Editing a minibinder against N-acetylglucosamine-6-phosphate deacetylase

The target is N-acetylglucosamine-6-phosphate deacetylase from Bacillota: MKGFKNVKAYVEGKGVITTDIGIENGKIAFIQENSGKITEPFNVKEGEIVVPGFIDEHIHGAMGSDAMDGTTEALNVIAKAVASEGTTGFLATTMTQSPENILKAMGAVKEYVEKDVDEGAKVLGIHLEGPFISVKHVGAQPIQYVAKPEVETFDKYNKASGGNIKIVSLAPEVEGADELIRHLAAIGVTASAGHTDAGYNEMSHAIESGLKNVTHTYNAQKPLHHREVGTVGSAMLFDELRCEAICDTIHLSVPAIKLLIKNKPHDKFVLITDSMRAKHLPDGVSELGGQEVFVKNGEARLKDGTLAGSILKMNHAVKNVVEKCGVSFTDAIDFATINPAKSLGLEDKIGSIKTGKNADFAVLDKDFNVTLTVRNGKTIFAK

The starting design is a 63-residue minibinder: MDFSNFSAKELLKILRSFYRFNRDSMSPEERAQVQELLRELRDGDDDGVRRAAAALLEELARR

A model of the two together, with the target as the first chain:
């Protein structure tokens, strides 16, 4: 039987234990110490740890390709690139753009998902980031394409995607947003507050309407102030909200990351990359959302200095929160695995090592380098 | 960089994306690496990829 023999593994409900893991038909068949059944073991070296495959709910691109390219070839390049980071599933994330360009991106994801390509990480769906955002907090989003939140507009995009939109980032305070949030909740699509000027009252109301998430918390949001806690303070205050964070120590300082983690229930903090097409390429000039981006010294910025996504790798985000923020190894893994799986309603199938779940794994050495990535029992990356 | 997981067609796409934005600003080391990868593609099995790689090599040599 194919699987892992006598490995350290982070097993749901057990912590890091030494065990065999059997794989059958792309699923975890058993977890049993000294099973005697593993005849085709994966190569795992002493000191390495087997963890669930990482899930990235917010990524625009990697290795020269972007979800907005609107092709299945671009999606496959991204899927293969992120496999080297331990990622086994991700949401292809769009930008504020023309309706024509958004529809093109939606159609590409529909086609790619229908093909069920197994060469890299799985595209689990779409994160529609924009166009339903605030002009006050566009960040790197092209302001000329910002649109009013409208149910009919969302439904056109979701139809074009084949029903693959899983998360929508929007500004809850903008006219039309409340009706859209209620609609998203009714159809099981996650509403996330991002690129927003929402304060406490708007966030409180949006939660009642079905808001569940906060997009790249701190960034492009109304800041915390002692007489108005803003989007940032609301994210910390409301336990209902699941918070994304870009933990590259560039988008957020170490103290900011620590403060957010301290104020969130363990299952309400999610690591994301928010990476753009320059990830895995040398420093130089690149592009995001139709705008030129300058990549230097680990930072991706517009000409005016605005951060424009990241070049963060998911295993580096995990490393940063463990080594720099004092997070336990298993909590940090949860932030990149079971927590985003729960965000997507997929925790019964992915996000942890448990019998009956998909055989999705990353193998980490002591420095958090990925040496093996496995999806549905198939190797998609080996160092 | 490790490109071993990518097909010849995918690698050509990656190299074209990088070249598109950096044609005049590549370091000598980056240029040499891009040229080496393009030579491998030129010597490969896909006629379309071979021609595109050869054309890009000629363009790069003029820089």
């Amino acid at each position: 039987m194919k699987g892992f023999k006598n490995v350290k593994a982070y097993v749901e409900g057990k912590g890091v234990i030494t065990t065999d893991i059997g794989i059958e038909n792309g699923k975890i068949a058993f977890i049993q110490e000294n099973s005697g059944k593993i005849t085709e073991p994966f190569n795992v070296k002493e000191g390495e740890i087997v963890v669930p495959g990482f899930i990235d709910e917010h990524i625009h691109g990697a290795m020269g390709s972007d979800a907005m390219d609107g092709t299945t070839e671009a999606l496959n390049v991204i899927a293969k690139a992120v496999a080297s980071e331990g990622t086994t599933g991700f949401l292809a994330t769009t930008m504020t753009q023309s309706p024509e360009n958004i529809l093109k991106a939606m159609g590409a994801v529909k086609e790619y998902v229908e093909k069920d390509v197994d060469e890299g990480a799985k595209v689990l769906g779409i994160h529609l980031e924009g166009p339903f955002i605030s002009v006050k907090h566009v960040g790197a989003q092209p302001i000329q394409y910002v649109a009013k939140p409208e149910v009919e507009t969302f439904d056109k995009y979701n139809k074009a995607s084949g029903g693959n939109i899983k998360i929508v980032s929007l500004a809850p305070e903008v006219e039309g947003a409340d009706e859209l949030i209620r609609h998203l909740a009714a159809i099981g699509v996650t509403a996330s507050a991002g690129h927003t000027d929402a304060g406490y009252n708007e966030m409180s109301h949006a939660i009642e309407s079905g808001l569940k998430n906060v997009t790249h918390t701190y960034n492009a949001q109304k800041p915390l102030h002692h007489r108005e806690v803003g989007t940032v303070g609301s994210a910390m205050l409301f336990d209902e909200l699941r918070c994304e964070a870009i933990c590259d120590t560039i988008h957020l300082s170490v103290p900011a990351i620590k403060l957010l983690i301290k104020n969130k229930p363990h299952d309400k903090f999610v690591l994301i990359t928010d990476s753009m097409r320059a990830k895995h390429l040398p420093d130089g000039v690149s592009e995001l959302g139709g705008q030129e981006v300058f990549v230097k010294n680990g930072e991706a910025r517009l000409k005016d200095g605005t951060l424009a996504g990241s070049i963060l790798k998911m295993n580096h985000a995990v490393k940063n929160v463990v080594e720099k923020c004092g997070v336990s190894f298993t909590d940090a893994i949860d932030f990149a695995t079971i927590n985003p799986a729960k965000s997507l309603g997929l925790e019964d199938k992915i996000g942890s090592i448990k019998t009956g779940k998909n055989a999705d794994f990353a193998v980490l050495d002591k420095d958090f380098n990925v040496t093996l990535t496995v999806r549905n029992g198939k190797t998609i990356f080996a160092k | 960089m490790d490109f071993s997981n990518f097909s010849a067609k995918e690698l050509l796409k990656i190299l074209r994306s990088f070249y598109r934005f950096n044609r005049d600003s590549m370091s000598p080391e980056e240029r040499a690496q891009v040229q080496e990868l393009l030579r491998e593609l030129r010597d490969g099995d896909d006629d379309g990829v071979r021609r595109a790689a050869a054309a890009l090599l000629e363009e790069l040599a003029r820089r």

The site includes a target helix bearing V77, K80 and A81, a loop containing M63 and G64, and a loop and strand running from L281 to E287. The binder meets it with its N-terminal loop and first helix. All structures and binding effects here are computed, not measured, and may be mistaken. Each candidate is compared with the working design, the best so far, which begins as the starting sequence. Edits always name binder residues.

The first candidate carries E10D. In the binder's helix, E10 forms a salt bridge with target K80, hydrogen-bonds to N76 and touches V77, close to the like-charged E119. The predicted effect on binding is strongly detrimental. No reliable bound arrangement emerges. Aspartate keeps the charge but is one carbon shorter, which may weaken the hold on the target helix in this design.

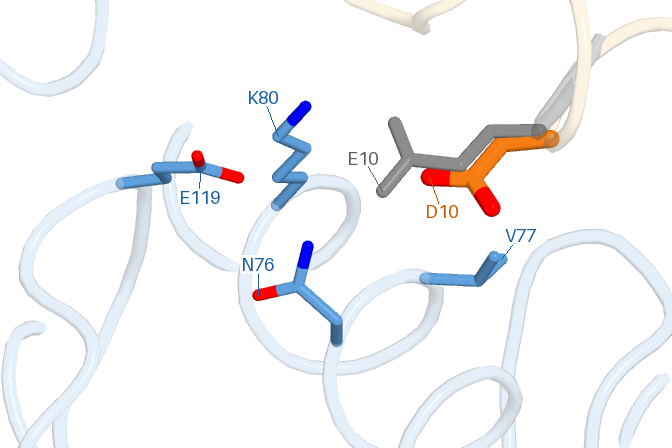
E10D overlaid on the earlier pose near target N76, V77 and K80, with the old side chain gray, the new one orange and target residues blue. Dashes in these pictures mark polar contacts in a single prediction; the text follows the consensus of the predictions, so the two can differ.

Next come F6H and I14Y. F6, in the binder's loop, lies against target M63, V77, K80 and A81, while the helical I14 shares M63 and V77. Predicted affinity worsens sharply, and the binder cannot be placed with confidence. Both edits bring polar groups to a greasy patch, though either could be responsible.

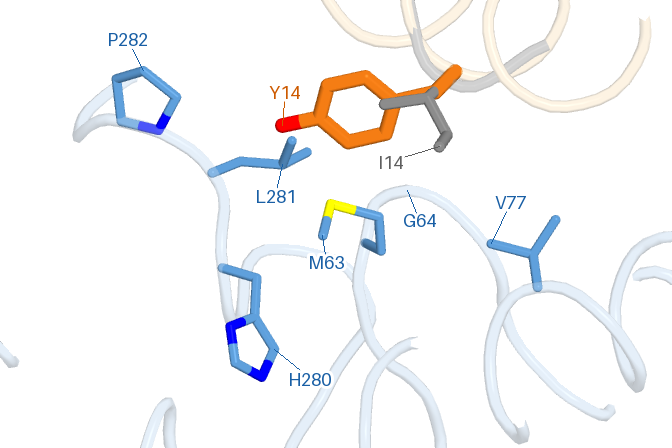
I14Y overlaid on the earlier pose near target M63 and V77.

E10D is now paired with F18N. E10 bridges to target K80, and F18, in the binder's helix, rests on target P282. The computed outlook is very negative, with no dependable pose. E10D alone already does this, so little is learned about F18N.

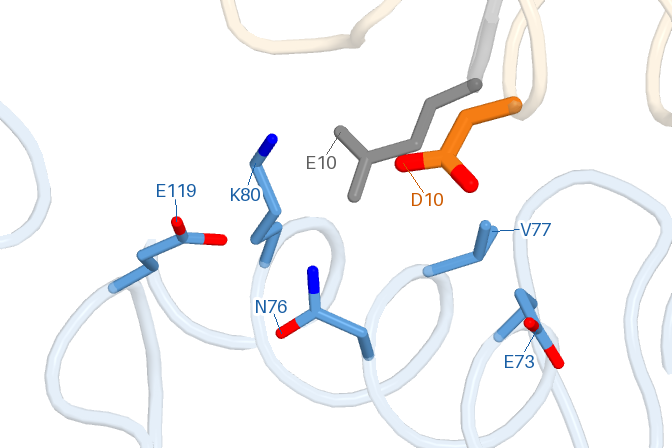
E10D beside target N76, V77 and K80.

M1V changes the binder's first residue, which touches target L281 and P282. The modelled effect on binding is favorable, and M1V enters the working design. V1 contacts target M63 instead, so its compact side chain may help cover the patch shared by F6 and I14.

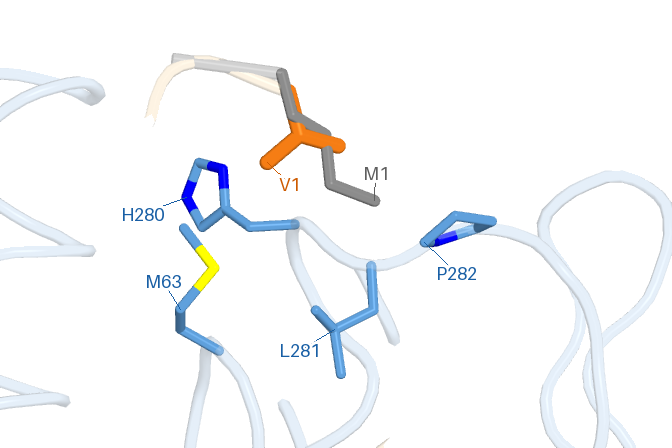
M1V among target M63, L281 and P282.

The next candidate combines F3Q and F18I. The loop residue F3 only grazes target M63, and F18 leans on target P282. Expected affinity falls steeply, and the pose becomes uncertain. Losing either aromatic ring might matter, but their effects cannot be separated.

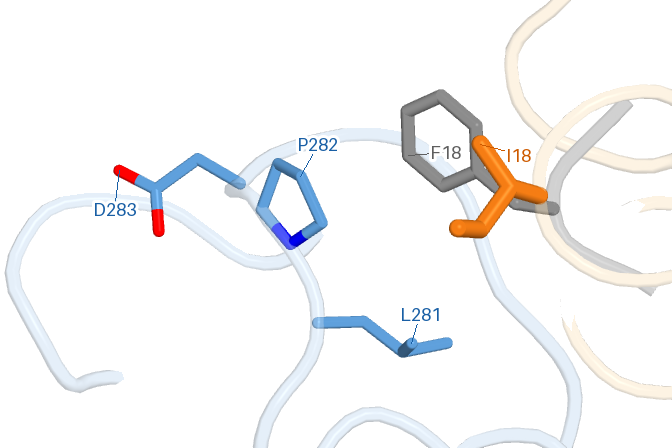
F18I near target L281, P282 and D283.

I14L alters the side chain lying on target M63 and V77. Its predicted outlook is strongly negative, with no trustworthy placement. Leucine matches isoleucine in size and greasiness but branches farther from the backbone, suggesting that this spot depends on shape.

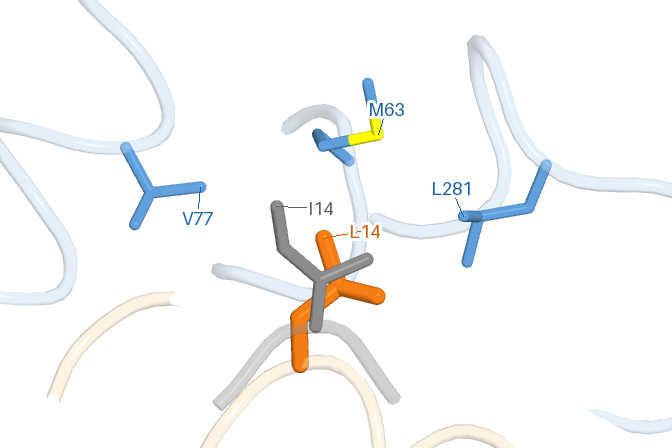
I14L beside target M63 and V77.

F6Y and S17R come together. F6 covers target M63, V77, K80 and A81, while the helical S17 touches target G64 and hydrogen-bonds to its backbone. The computed effect is detrimental. Y6 adds a hydrogen bond to the target's A81 backbone. R17 keeps the G64 bond and pairs with target D69, but approaches the positive target R277. Binder K13 meanwhile loses its salt bridge to D69 and its contact with target A74. Repulsion and competition could contribute, though neither edit is isolated here.

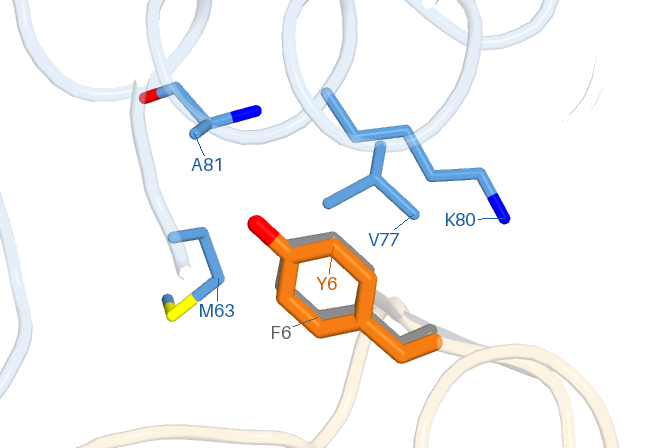
F6Y among target M63, V77, K80 and A81.

Another candidate pairs E10H with N22Y. E10 holds target N76 and K80, while N22, farther along the binder's helix, touches target G284 and V285 and hydrogen-bonds to the latter's backbone. Predicted affinity drops greatly, and no convincing complex forms. Histidine gives up the negative charge and tyrosine adds bulk, so either may be at fault.

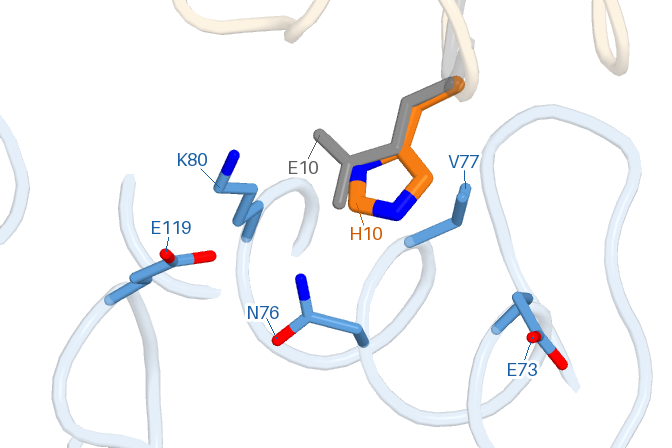
E10H overlaid on the earlier pose near target N76, V77 and K80.

F6Y now appears alone, changing the ring against target M63, V77, K80 and A81. The modelled outlook is neutral, and F6 stays. Tyrosine retains the first three contacts and hydrogen-bonds to the A81 backbone, for no evident gain. This points to S17R as the likely liability in the earlier pair.

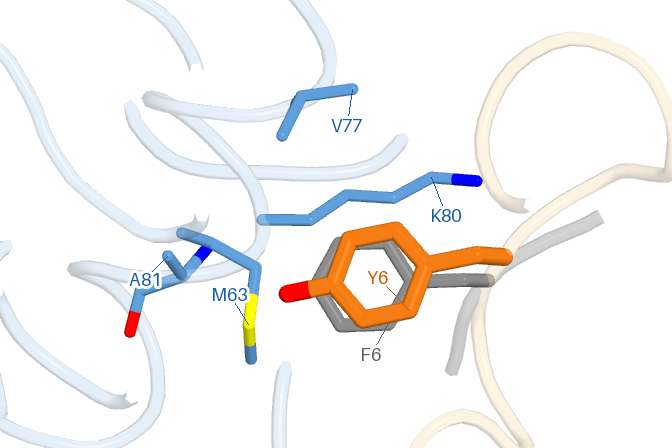
F6Y with target M63, V77, K80 and A81.

F6M replaces that same ring on the target's M63 and V77 patch. Its expected effect is severely detrimental, leaving the binder without a reliable pose. Methionine is nonpolar but flexible, so the site probably prefers a broad, flat ring.

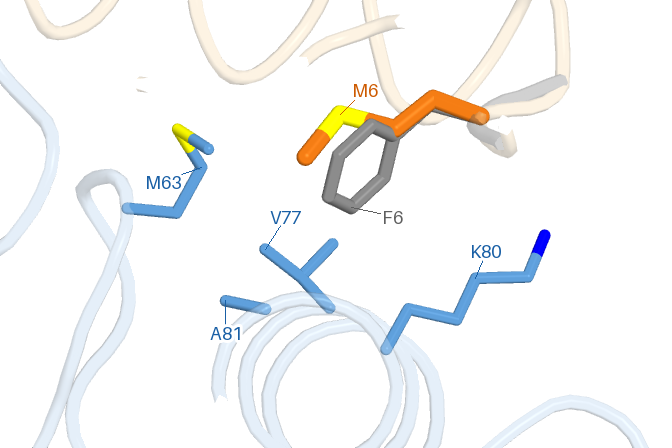
F6M overlaid on the earlier pose near target M63, V77, K80 and A81.

K13I changes a helix residue that forms a salt bridge with target D69 and touches A74. Predicted affinity improves greatly, and K13I joins M1V in the working design. I13 rests against target E73, while binder V1 gains contact with target P282 and binder F18 loses it. An exposed salt bridge often contributes little, and a compact nonpolar group may fit the target helix better.

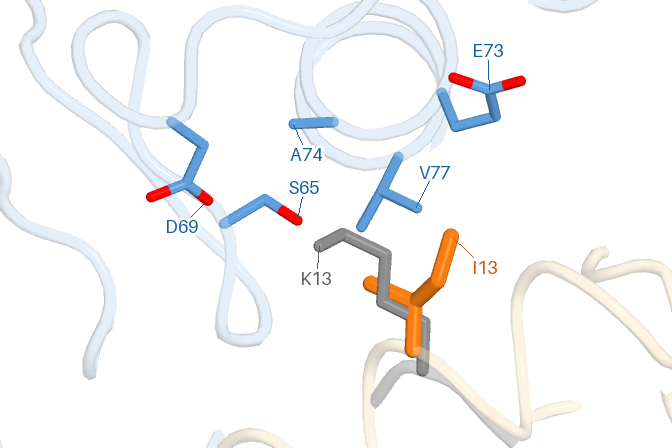
K13I near target D69, E73, A74 and V77.

E10D returns with N22R. E10 contacts target N76, V77 and K80, and N22 hydrogen-bonds to the backbone of target V285. The computed outlook is positive, and both edits are carried forward. D10 keeps the K80 salt bridge but lets go of N76 and V77. R22 hydrogen-bonds to the target backbone at P282, D283 and V285. Elsewhere, binder N5 gains bonds to the backbone of target K80 and I380, I13 reaches target V77, and F21 leaves target V285 and S286. Arginine's reach may explain the gain, but neither edit is isolated, and the background has changed since E10D appeared alone.

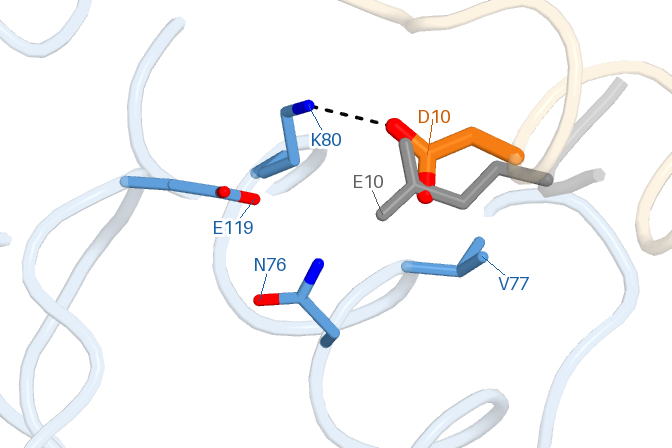
E10D near target N76, V77, K80 and E119.

R22Y replaces the arginine bonded to the target backbone at P282, D283 and V285. The predicted effect is strongly detrimental. Y22 lies along target L281 through G284 but keeps only the P282 hydrogen bond, while binder F18 gains contact with target L281 and P282. The added packing apparently cannot replace arginine's bonds and charge.

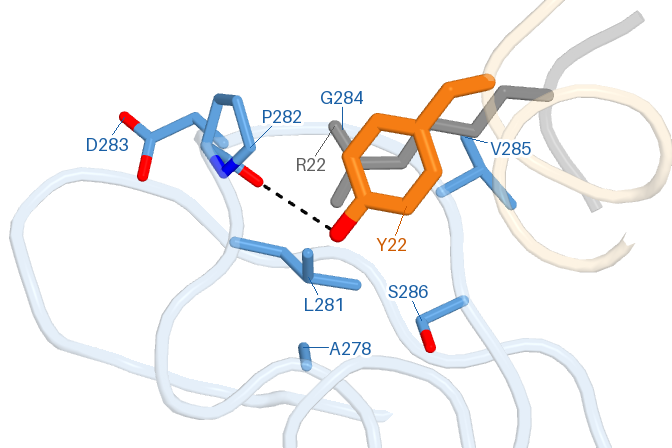
R22Y along target L281 through V285.

I13Q changes the residue touching target E73 and V77. Modelled affinity worsens. Q13 hydrogen-bonds to target S65 and contacts A74 and V77. Binder D10 gains a bond to target N76, while binder N5 loses one to the target's K80 backbone. As with lysine, polar contacts here seem less valuable than isoleucine's nonpolar fit.

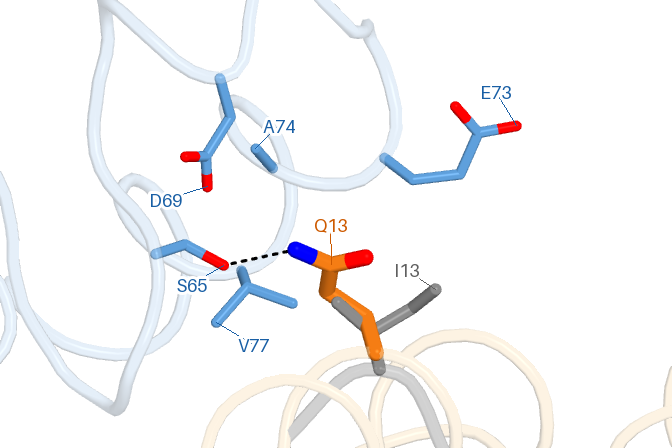
I13Q near target S65, E73, A74 and V77.

R22Q alters the side chain that bonds to the backbone of target P282, D283 and V285. The expected outlook is negative. Q22 merely brushes this stretch, probably because it is shorter and offers fewer hydrogen-bond donors. Binder F18 and F21 pick up target P282 and S286, respectively, while D10 loses its packing against target K80.

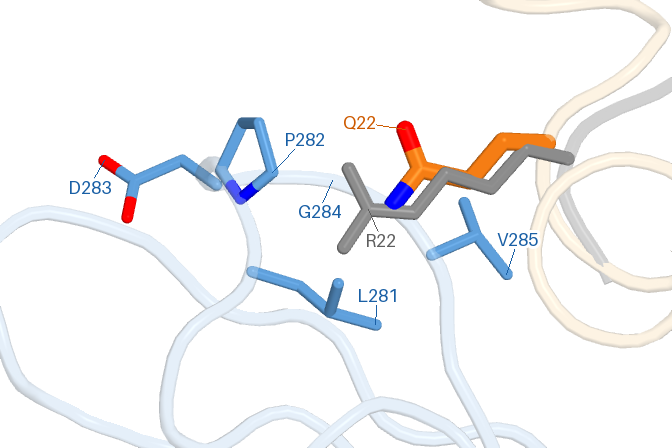
R22Q beside target P282 through V285.

F6L and I14F alter the two residues that share target M63 and V77. Their predicted effect is severely detrimental, with no credible pose. Moving the ring from one position to the other preserves greasiness but probably spoils the fit, and neither edit can be blamed alone.

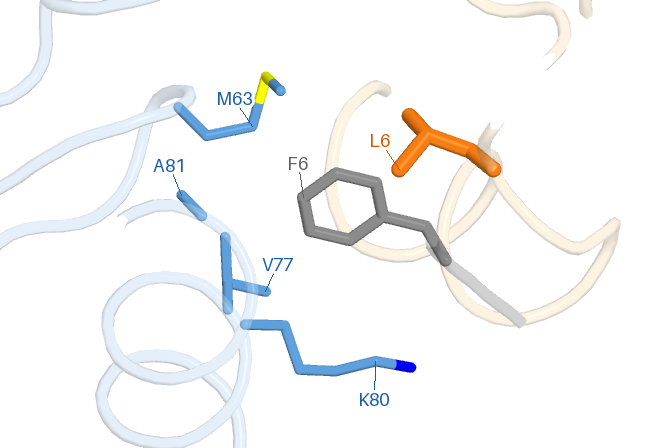
F6L near target M63, V77, K80 and A81.

The best design carries M1V, E10D, K13I and N22R. It has a confidently modelled interface and is predicted to bind far better than the start: VDFSNFSAKDLLIILRSFYRFRRDSMSPEERAQVQELLRELRDGDDDGVRRAAAALLEELARR

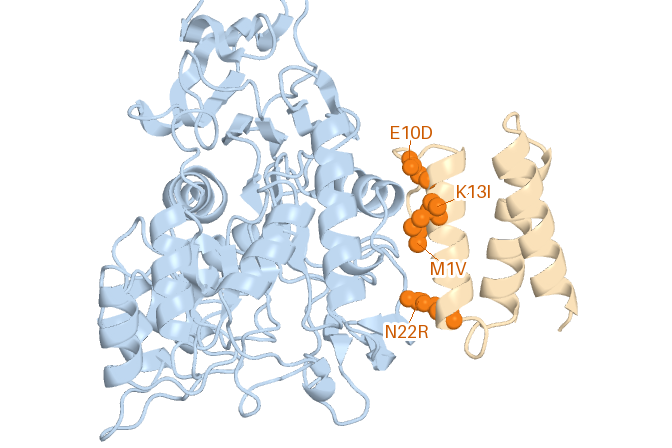
The final complex, with the target pale blue, the binder pale orange and the changed side chains as orange spheres.

The predictions favor a closely fitted nonpolar core over target M63 and V77: phenylalanine or tyrosine at binder position 6 and isoleucine at 14, flanked by valine at 1 and isoleucine at 13. Around it, they favor a small serine at 17 against target G64 and an arginine at 22 that donates hydrogen bonds to the target backbone from P282 to V285. An acid at 10 pairs with target K80, although aspartate is tolerated only in the later background containing I13 and R22. Binder N5 and F21 also make contacts but are untested.

The predictions disfavor methionine at 6, leucine at 14, lysine or glutamine at 13, tyrosine or glutamine at 22, and probably arginine at 17, near target R277. On this target, a conservative edit can be costly in the models, and a new hydrogen bond does not by itself promise a gain.